Interviewer: The target is a bacterial protein, Glycosyl hydrolases family 38 C-terminal beta sandwich domain-containing protein.

Target sequence: MVPPKIFQTTRHDMGKLPEEVSFFSITPSNLVMSALKKAEDRDSYILRVYNPTDGPIRGNVHVYSEIRKAYVINLNEERQKEIAVDGGHNVHFDVGSNKIETLELIF

Starting minibinder: SKKEERLNYYLGEIKKYRKRAFGLMMRFIRKGENVEKEFEKLLKGFEKLAENYKEEFKDDKSEKVEIIKEIFKDNIENFKFLLKFIKEKTQ

Structure prediction before any mutation:
Amino acid sequence: MVPPKIFQTTRHDMGKLPEEVSFFSITPSNLVMSALKKAEDRDSYILRVYNPTDGPIRGNVHVYSEIRKAYVINLNEERQKEIAVDGGHNVHFDVGSNKIETLELIF
Amino acid sequence: SKKEERLNYYLGEIKKYRKRAFGLMMRFIRKGENVEKEFEKLLKGFEKLAENYKEEFKDDKSEKVEIIKEIFKDNIENFKFLLKFIKEKTQ
């Protein structure tokens, strides 16, 4: 479930927000995410999602900022496969029981 | 098991802290509220939670314990960045 009002235009103009403050949400709620952070060697951002449950989960990440491209990467930040961006703001992924999935997002 | 119940407790607390942090950021961004002191308190509480986790599982080198330790580290970095952002924009 994605909250319908993650970001809105505010009465106070805060300027352009850094991607690290871009609100994003993970569904289903069983999944546990790390914060979005800048990649070491590329102009892109990394999101880590942990599945603490006993079964595989198909997850979705929703991000307020428009996503140009998304990848699954390994722990060494090596791209494993490109994944589709649904409607510019959603990325669907699979994560196995007691596993982490690491996503790279390009904005 | 008791270990799994304790791990699930900490995962739940991480989620609660993230929800609180989001709420503070929305009050800051959407309403212009000065949330700096509340966010500092949140970060300190989360760091204490992380310390408690580290002590409780200090002798456990299993993969799941290490994963959750990394989740704590990542969230502390994010919260520190958000607090820095709040301080810069509150001036």

Designer: All structures and binding effects here are computed by a model, not measured.

Interviewer: What does K64Y, in the binder's third helix, do?

Designer: Predicted binding is reduced. Lys64 lies against the target's Tyr50 and hydrogen-bonds to the backbone of Pro52. With tyrosine, the complex cannot be modelled reliably, so losing that bond is only a possible explanation.

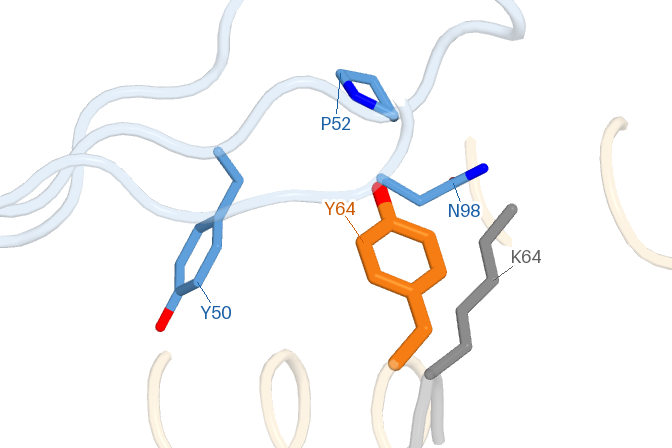
K64Y near the target's Tyr50, Pro52 and Asn98, with the old side chain gray, the new one orange and target residues blue. Throughout, dashed lines are the polar contacts of just the one model drawn; the text follows the consensus of the predictions, so the two can differ.

Interviewer: And R18Q, in the first helix?

Designer: Predicted affinity increases sharply, making this the working design. Arginine only grazes the target's Met33 and Ala35, whereas glutamine hydrogen-bonds to the Met33 backbone. The binder shifts, and its Asp74 gains a hydrogen bond to the target's Ser34. A shorter, uncharged side chain may sit better against this strand.

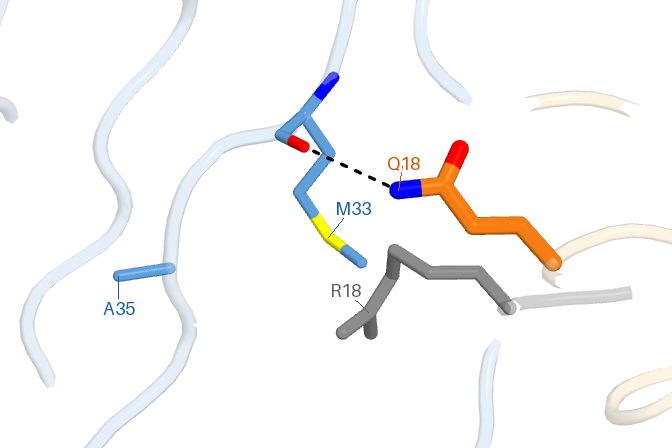
R18Q beside the target's Met33 and Ala35.

Interviewer: What about L11F, also in the first helix?

Designer: It greatly reduces predicted binding. Phenylalanine keeps leucine's contacts with the target's Tyr50 and Pro52 and adds Val32. The contacts don't explain the loss, though the ring may be too bulky.

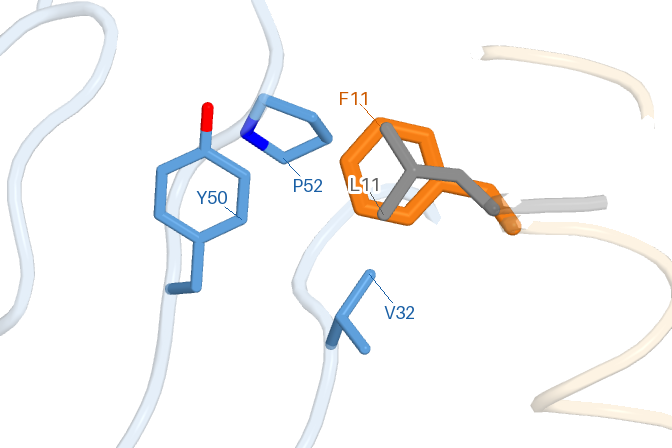
L11F with the target's Val32, Tyr50 and Pro52.

Interviewer: How does F81R fare in the third helix?

Designer: Predicted affinity decreases steeply. Phe81 has no consistent partner in the working design, and arginine merely brushes the target's Leu36. The binder moves and its Asp74 loses contacts with the target's Ser34 and Ala35, so the cost may be indirect.

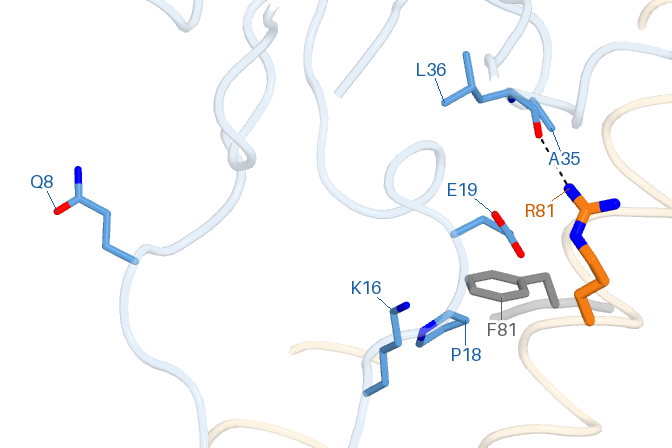
F81R among target residues including Pro18, Glu19 and Leu36.

Interviewer: What happens with K15S, in the first helix?

Designer: Predicted binding is reduced. Lys15 hydrogen-bonds to the target's loop backbone at Ser29 and Asn30. Serine makes no lasting contact, probably because it is too short, and the binder shifts.

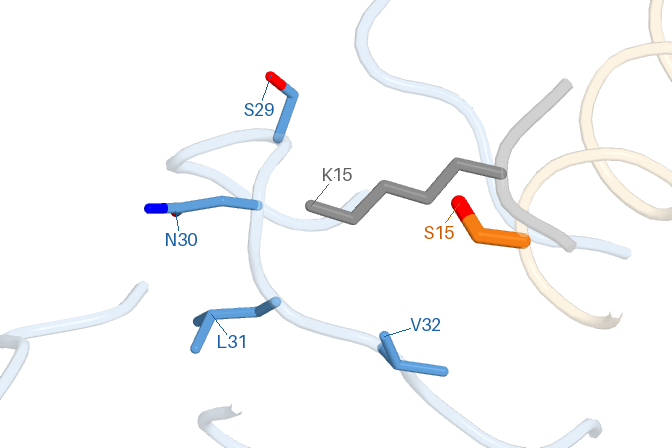
K15S beside the target's Ser29, Asn30 and Val32.

Interviewer: And K15I at the same position?

Designer: Here the decrease in predicted affinity is large. Isoleucine rests on the target's Val32 but cannot donate side-chain hydrogen bonds, and the binder's Lys64 and Asp74 lose hydrogen bonds too. Both substitutions suggest that this loop suits a long donor.

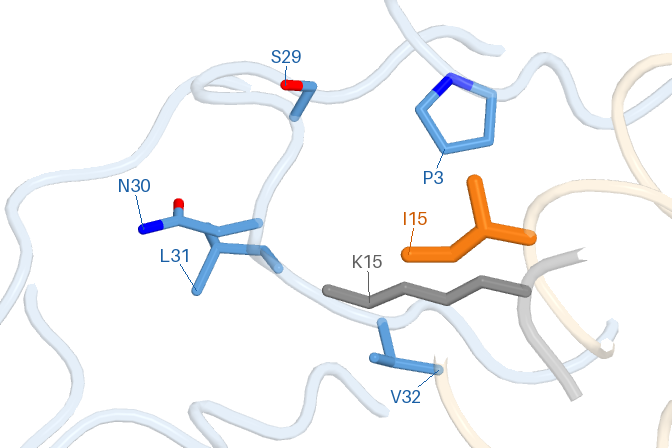
K15I with the target's Ser29, Asn30 and Val32.

Interviewer: What does N75Y do in the third helix?

Designer: It reduces predicted binding. Asn75 hydrogen-bonds to the target's backbone at Met33 and Ser34. Tyrosine touches both but keeps only the Met33 bond, while the binder's Gln18 loses its own bond there. The ring may crowd a spot suited to a small amide.

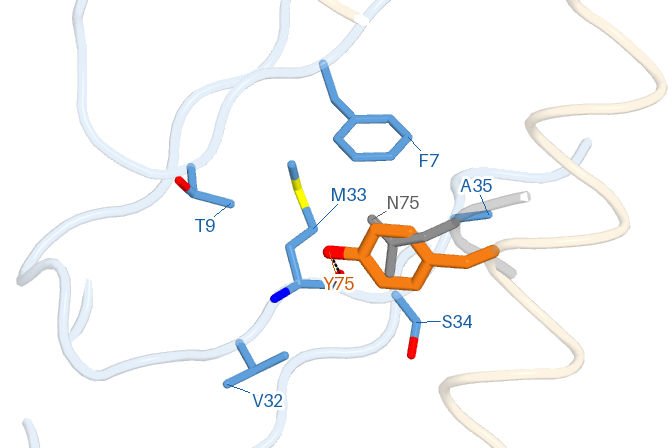
N75Y against the target's Met33 and Ser34.

Interviewer: How about M26K in the first helix together with F81E?

Designer: Predicted binding is improved, and both enter the working design. Like methionine, Lys26 contacts the target's Phe23, but it also touches Glu19 and hydrogen-bonds to the backbone of Pro18, Glu19 and Val21. Glu81 reaches the target's Met1, which phenylalanine did not. The binder also shifts, and neither substitution can be credited alone.

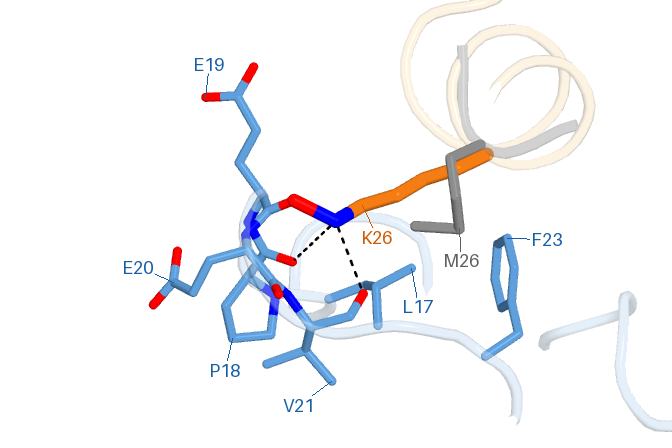
M26K near the target's Pro18, Glu19, Val21 and Phe23, with the old binder laid onto the new pose.

Interviewer: What follows from I29K, further along the first helix?

Designer: A large decrease in predicted affinity. Ile29 nestles against the target's Phe7, Met14 and Phe23, while lysine only skims Ile6. A charge probably suits that hydrophobic patch poorly, and the binder's Lys26 loses some contacts too.

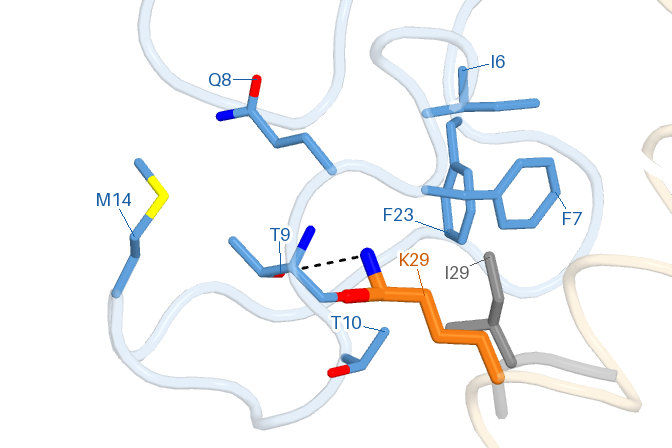
I29K with the target's Ile6, Phe7, Met14 and Phe23.

Interviewer: Back at position 64, what about K64E?

Designer: Predicted binding is reduced. Glutamate cannot donate lysine's hydrogen bond to the target's Pro52 backbone, and hardly reaches Tyr50 and Asn98. Together with the tyrosine candidate, this suggests that lysine's flexible reach and amino group matter.

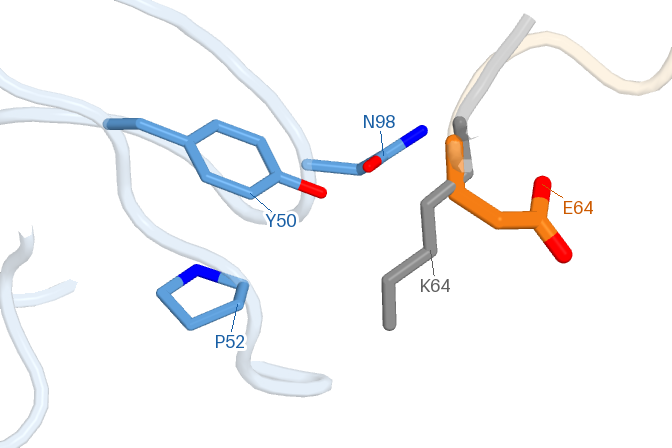
K64E near the target's Tyr50, Pro52 and Asn98.

Interviewer: And N78L, in the third helix?

Designer: Predicted affinity increases, so it joins the working design. Both side chains only brush the target's Met33 and Leu36, and asparagine's faint Ala35 contact disappears, so local contacts explain little. The binder shifts, bringing its Phe85 onto the target's Met14. Leucine may be more comfortable in these nonpolar surroundings.

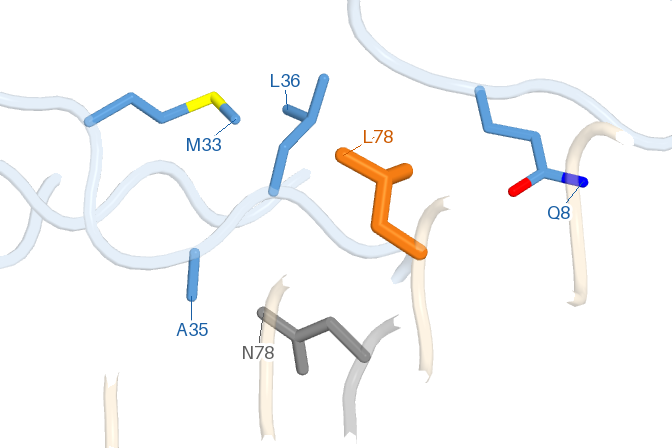
N78L beside the target's Met33, Ala35 and Leu36.

Interviewer: What does the pair Q18M and L78F do?

Designer: Together they reduce predicted binding. Met18 still touches the target's Met33 but lacks glutamine's backbone bond. Phe78 makes fuller contact than leucine, with the target's Pro4, Met33 and Leu36, yet the binder's Asn75 loses its bond to the target's Ser34. Either substitution, or both, could be responsible.

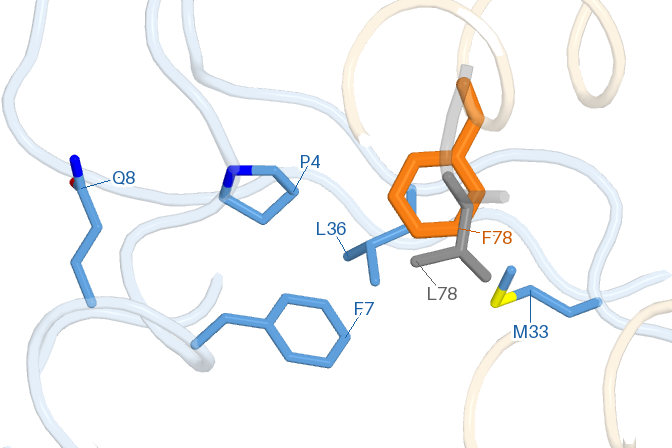
L78F with the target's Pro4, Met33 and Leu36.

Interviewer: What about R30K in the first helix with E88Y in the third?

Designer: Predicted binding is essentially unchanged. Lys30 keeps arginine's contact with the target's Phe23 and adds a salt bridge to Glu19. Tyr88 meets the target's Met1, Pro3 and Met14, where glutamate had no regular partner. These additions bring no net gain, and the working design stands.

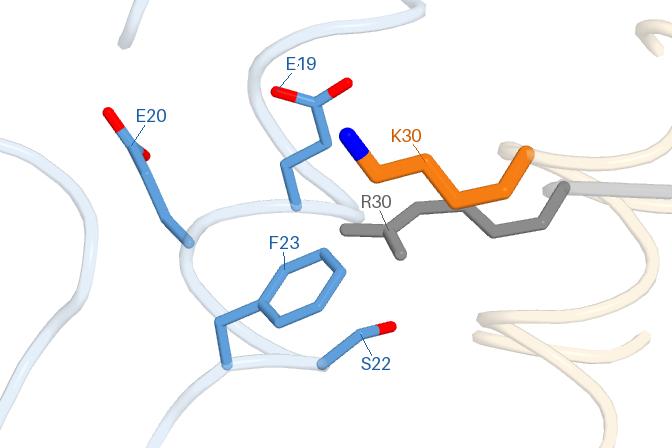
R30K near the target's Glu19 and Phe23.

Interviewer: And Q18I by itself?

Designer: Predicted affinity stays about level, so glutamine remains. Isoleucine touches the target's Met33 without hydrogen-bonding, while the binder's Asn75 picks up a bond to that backbone. Glutamine's bond thus looks replaceable, and its earlier benefit may have come partly from removing arginine.

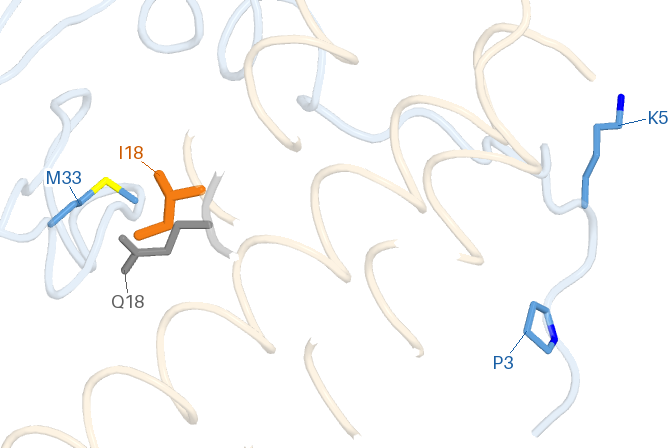
Q18I beside the target's Pro3, Lys5 and Met33.

Interviewer: How does R30Q compare?

Designer: Predicted binding is about the same, and arginine stays. Both side chains lie against the target's Phe23, so that contact apparently needs no positive charge.

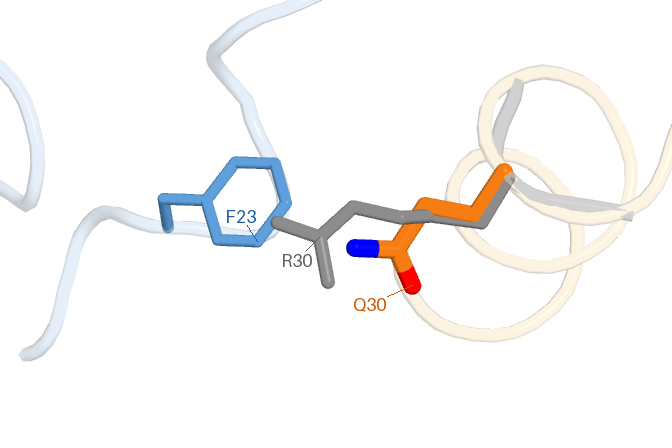
R30Q at the target's Phe23, with the old binder laid onto the new pose.

Interviewer: What happens with I71Y, in the third helix?

Designer: Predicted binding is severely reduced. Ile71 sits against the target's Ser34 and Tyr50. The tyrosine candidate has no dependable modelled placement, so crowding by the larger ring is only a guess.

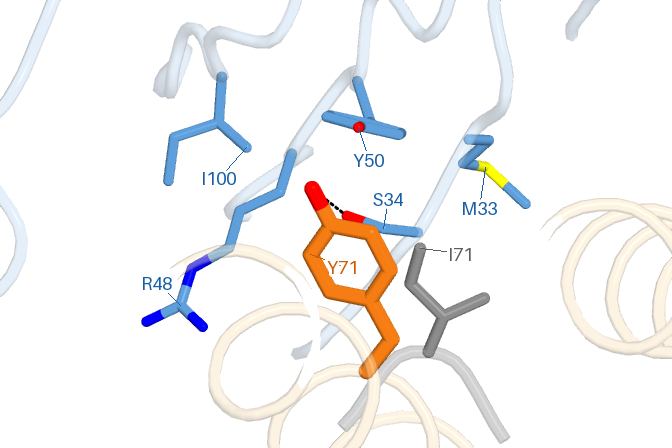
I71Y among target residues including Ser34, Arg48 and Tyr50.

Interviewer: And K26G?

Designer: It leaves predicted affinity roughly unchanged and is not carried forward. By now Lys26 just rests on the target's Ser22 and Phe23, without its earlier hydrogen bonds. Glycine gives up those contacts, which seem dispensable in this arrangement.

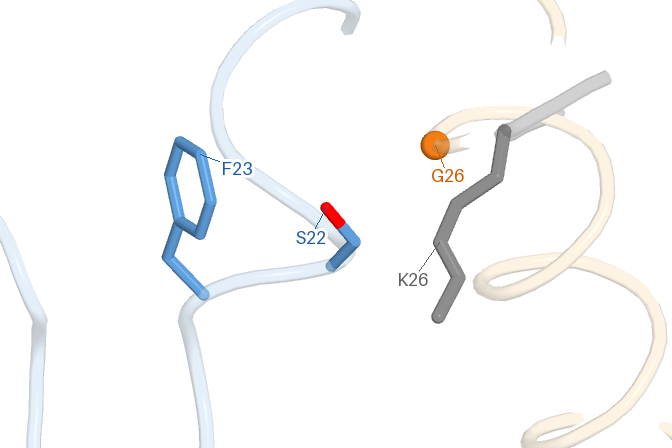
K26G near the target's Ser22 and Phe23.

Interviewer: What does F22D do in the first helix?

Designer: Predicted binding hardly changes, so phenylalanine stays. Its contacts with the target's Pro4 and Met33 give way to aspartate's hydrogen bond with Ser22 as the binder shifts. The polar contact may offset the lost hydrophobic ones.

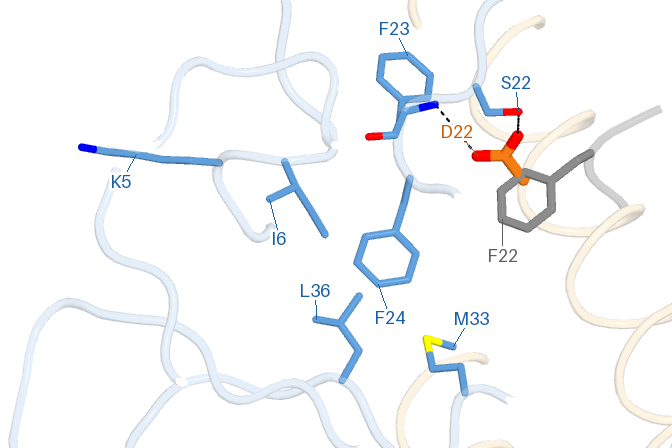
F22D among target residues including Ser22, Phe23 and Met33.

Interviewer: Which design comes out best overall?

Designer: The one carrying R18Q, M26K, N78L and F81E. Its predicted binding is greatly improved over the start, and its interface is modelled with confidence.

Final sequence: SKKEERLNYYLGEIKKYQKRAFGLMKRFIRKGENVEKEFEKLLKGFEKLAENYKEEFKDDKSEKVEIIKEIFKDNIELFKELLKFIKEKTQ

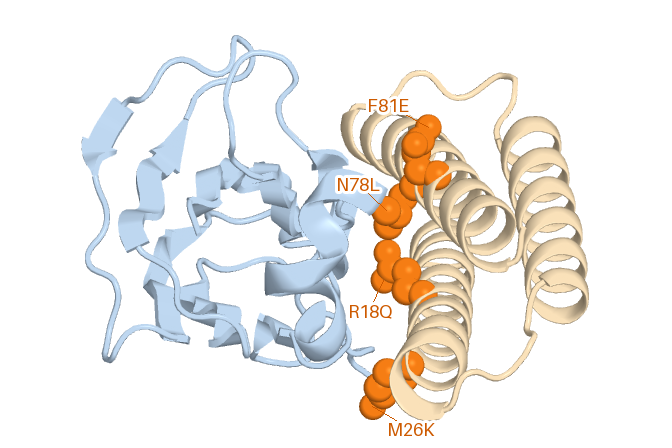
The whole final complex, with the target pale blue, the binder pale orange and side chains that differ from the start as orange spheres.

Interviewer: So what does this target want from a binder?

Designer: The predictions favor compact hydrophobic side chains around the target's Tyr50, supplied by the binder's Leu11, Ile67 and Ile71. They also favor hydrogen bonds to exposed target backbone: binder Lys15 to Ser29, Lys64 to Pro52 and Asn75 to Ser34. The binder's Asp74 forms a salt bridge with the target's Arg48, though neither it nor Ile67 is varied here.

Binder position 18 does well with glutamine or isoleucine, 78 with leucine, and 29 with isoleucine rather than lysine. Positions 22, 26 and 30 appear tolerant. The predictions argue against aromatic rings at 11, 64, 71 and 75, arginine at 18 or 81, and giving up either lysine at 15 or 64.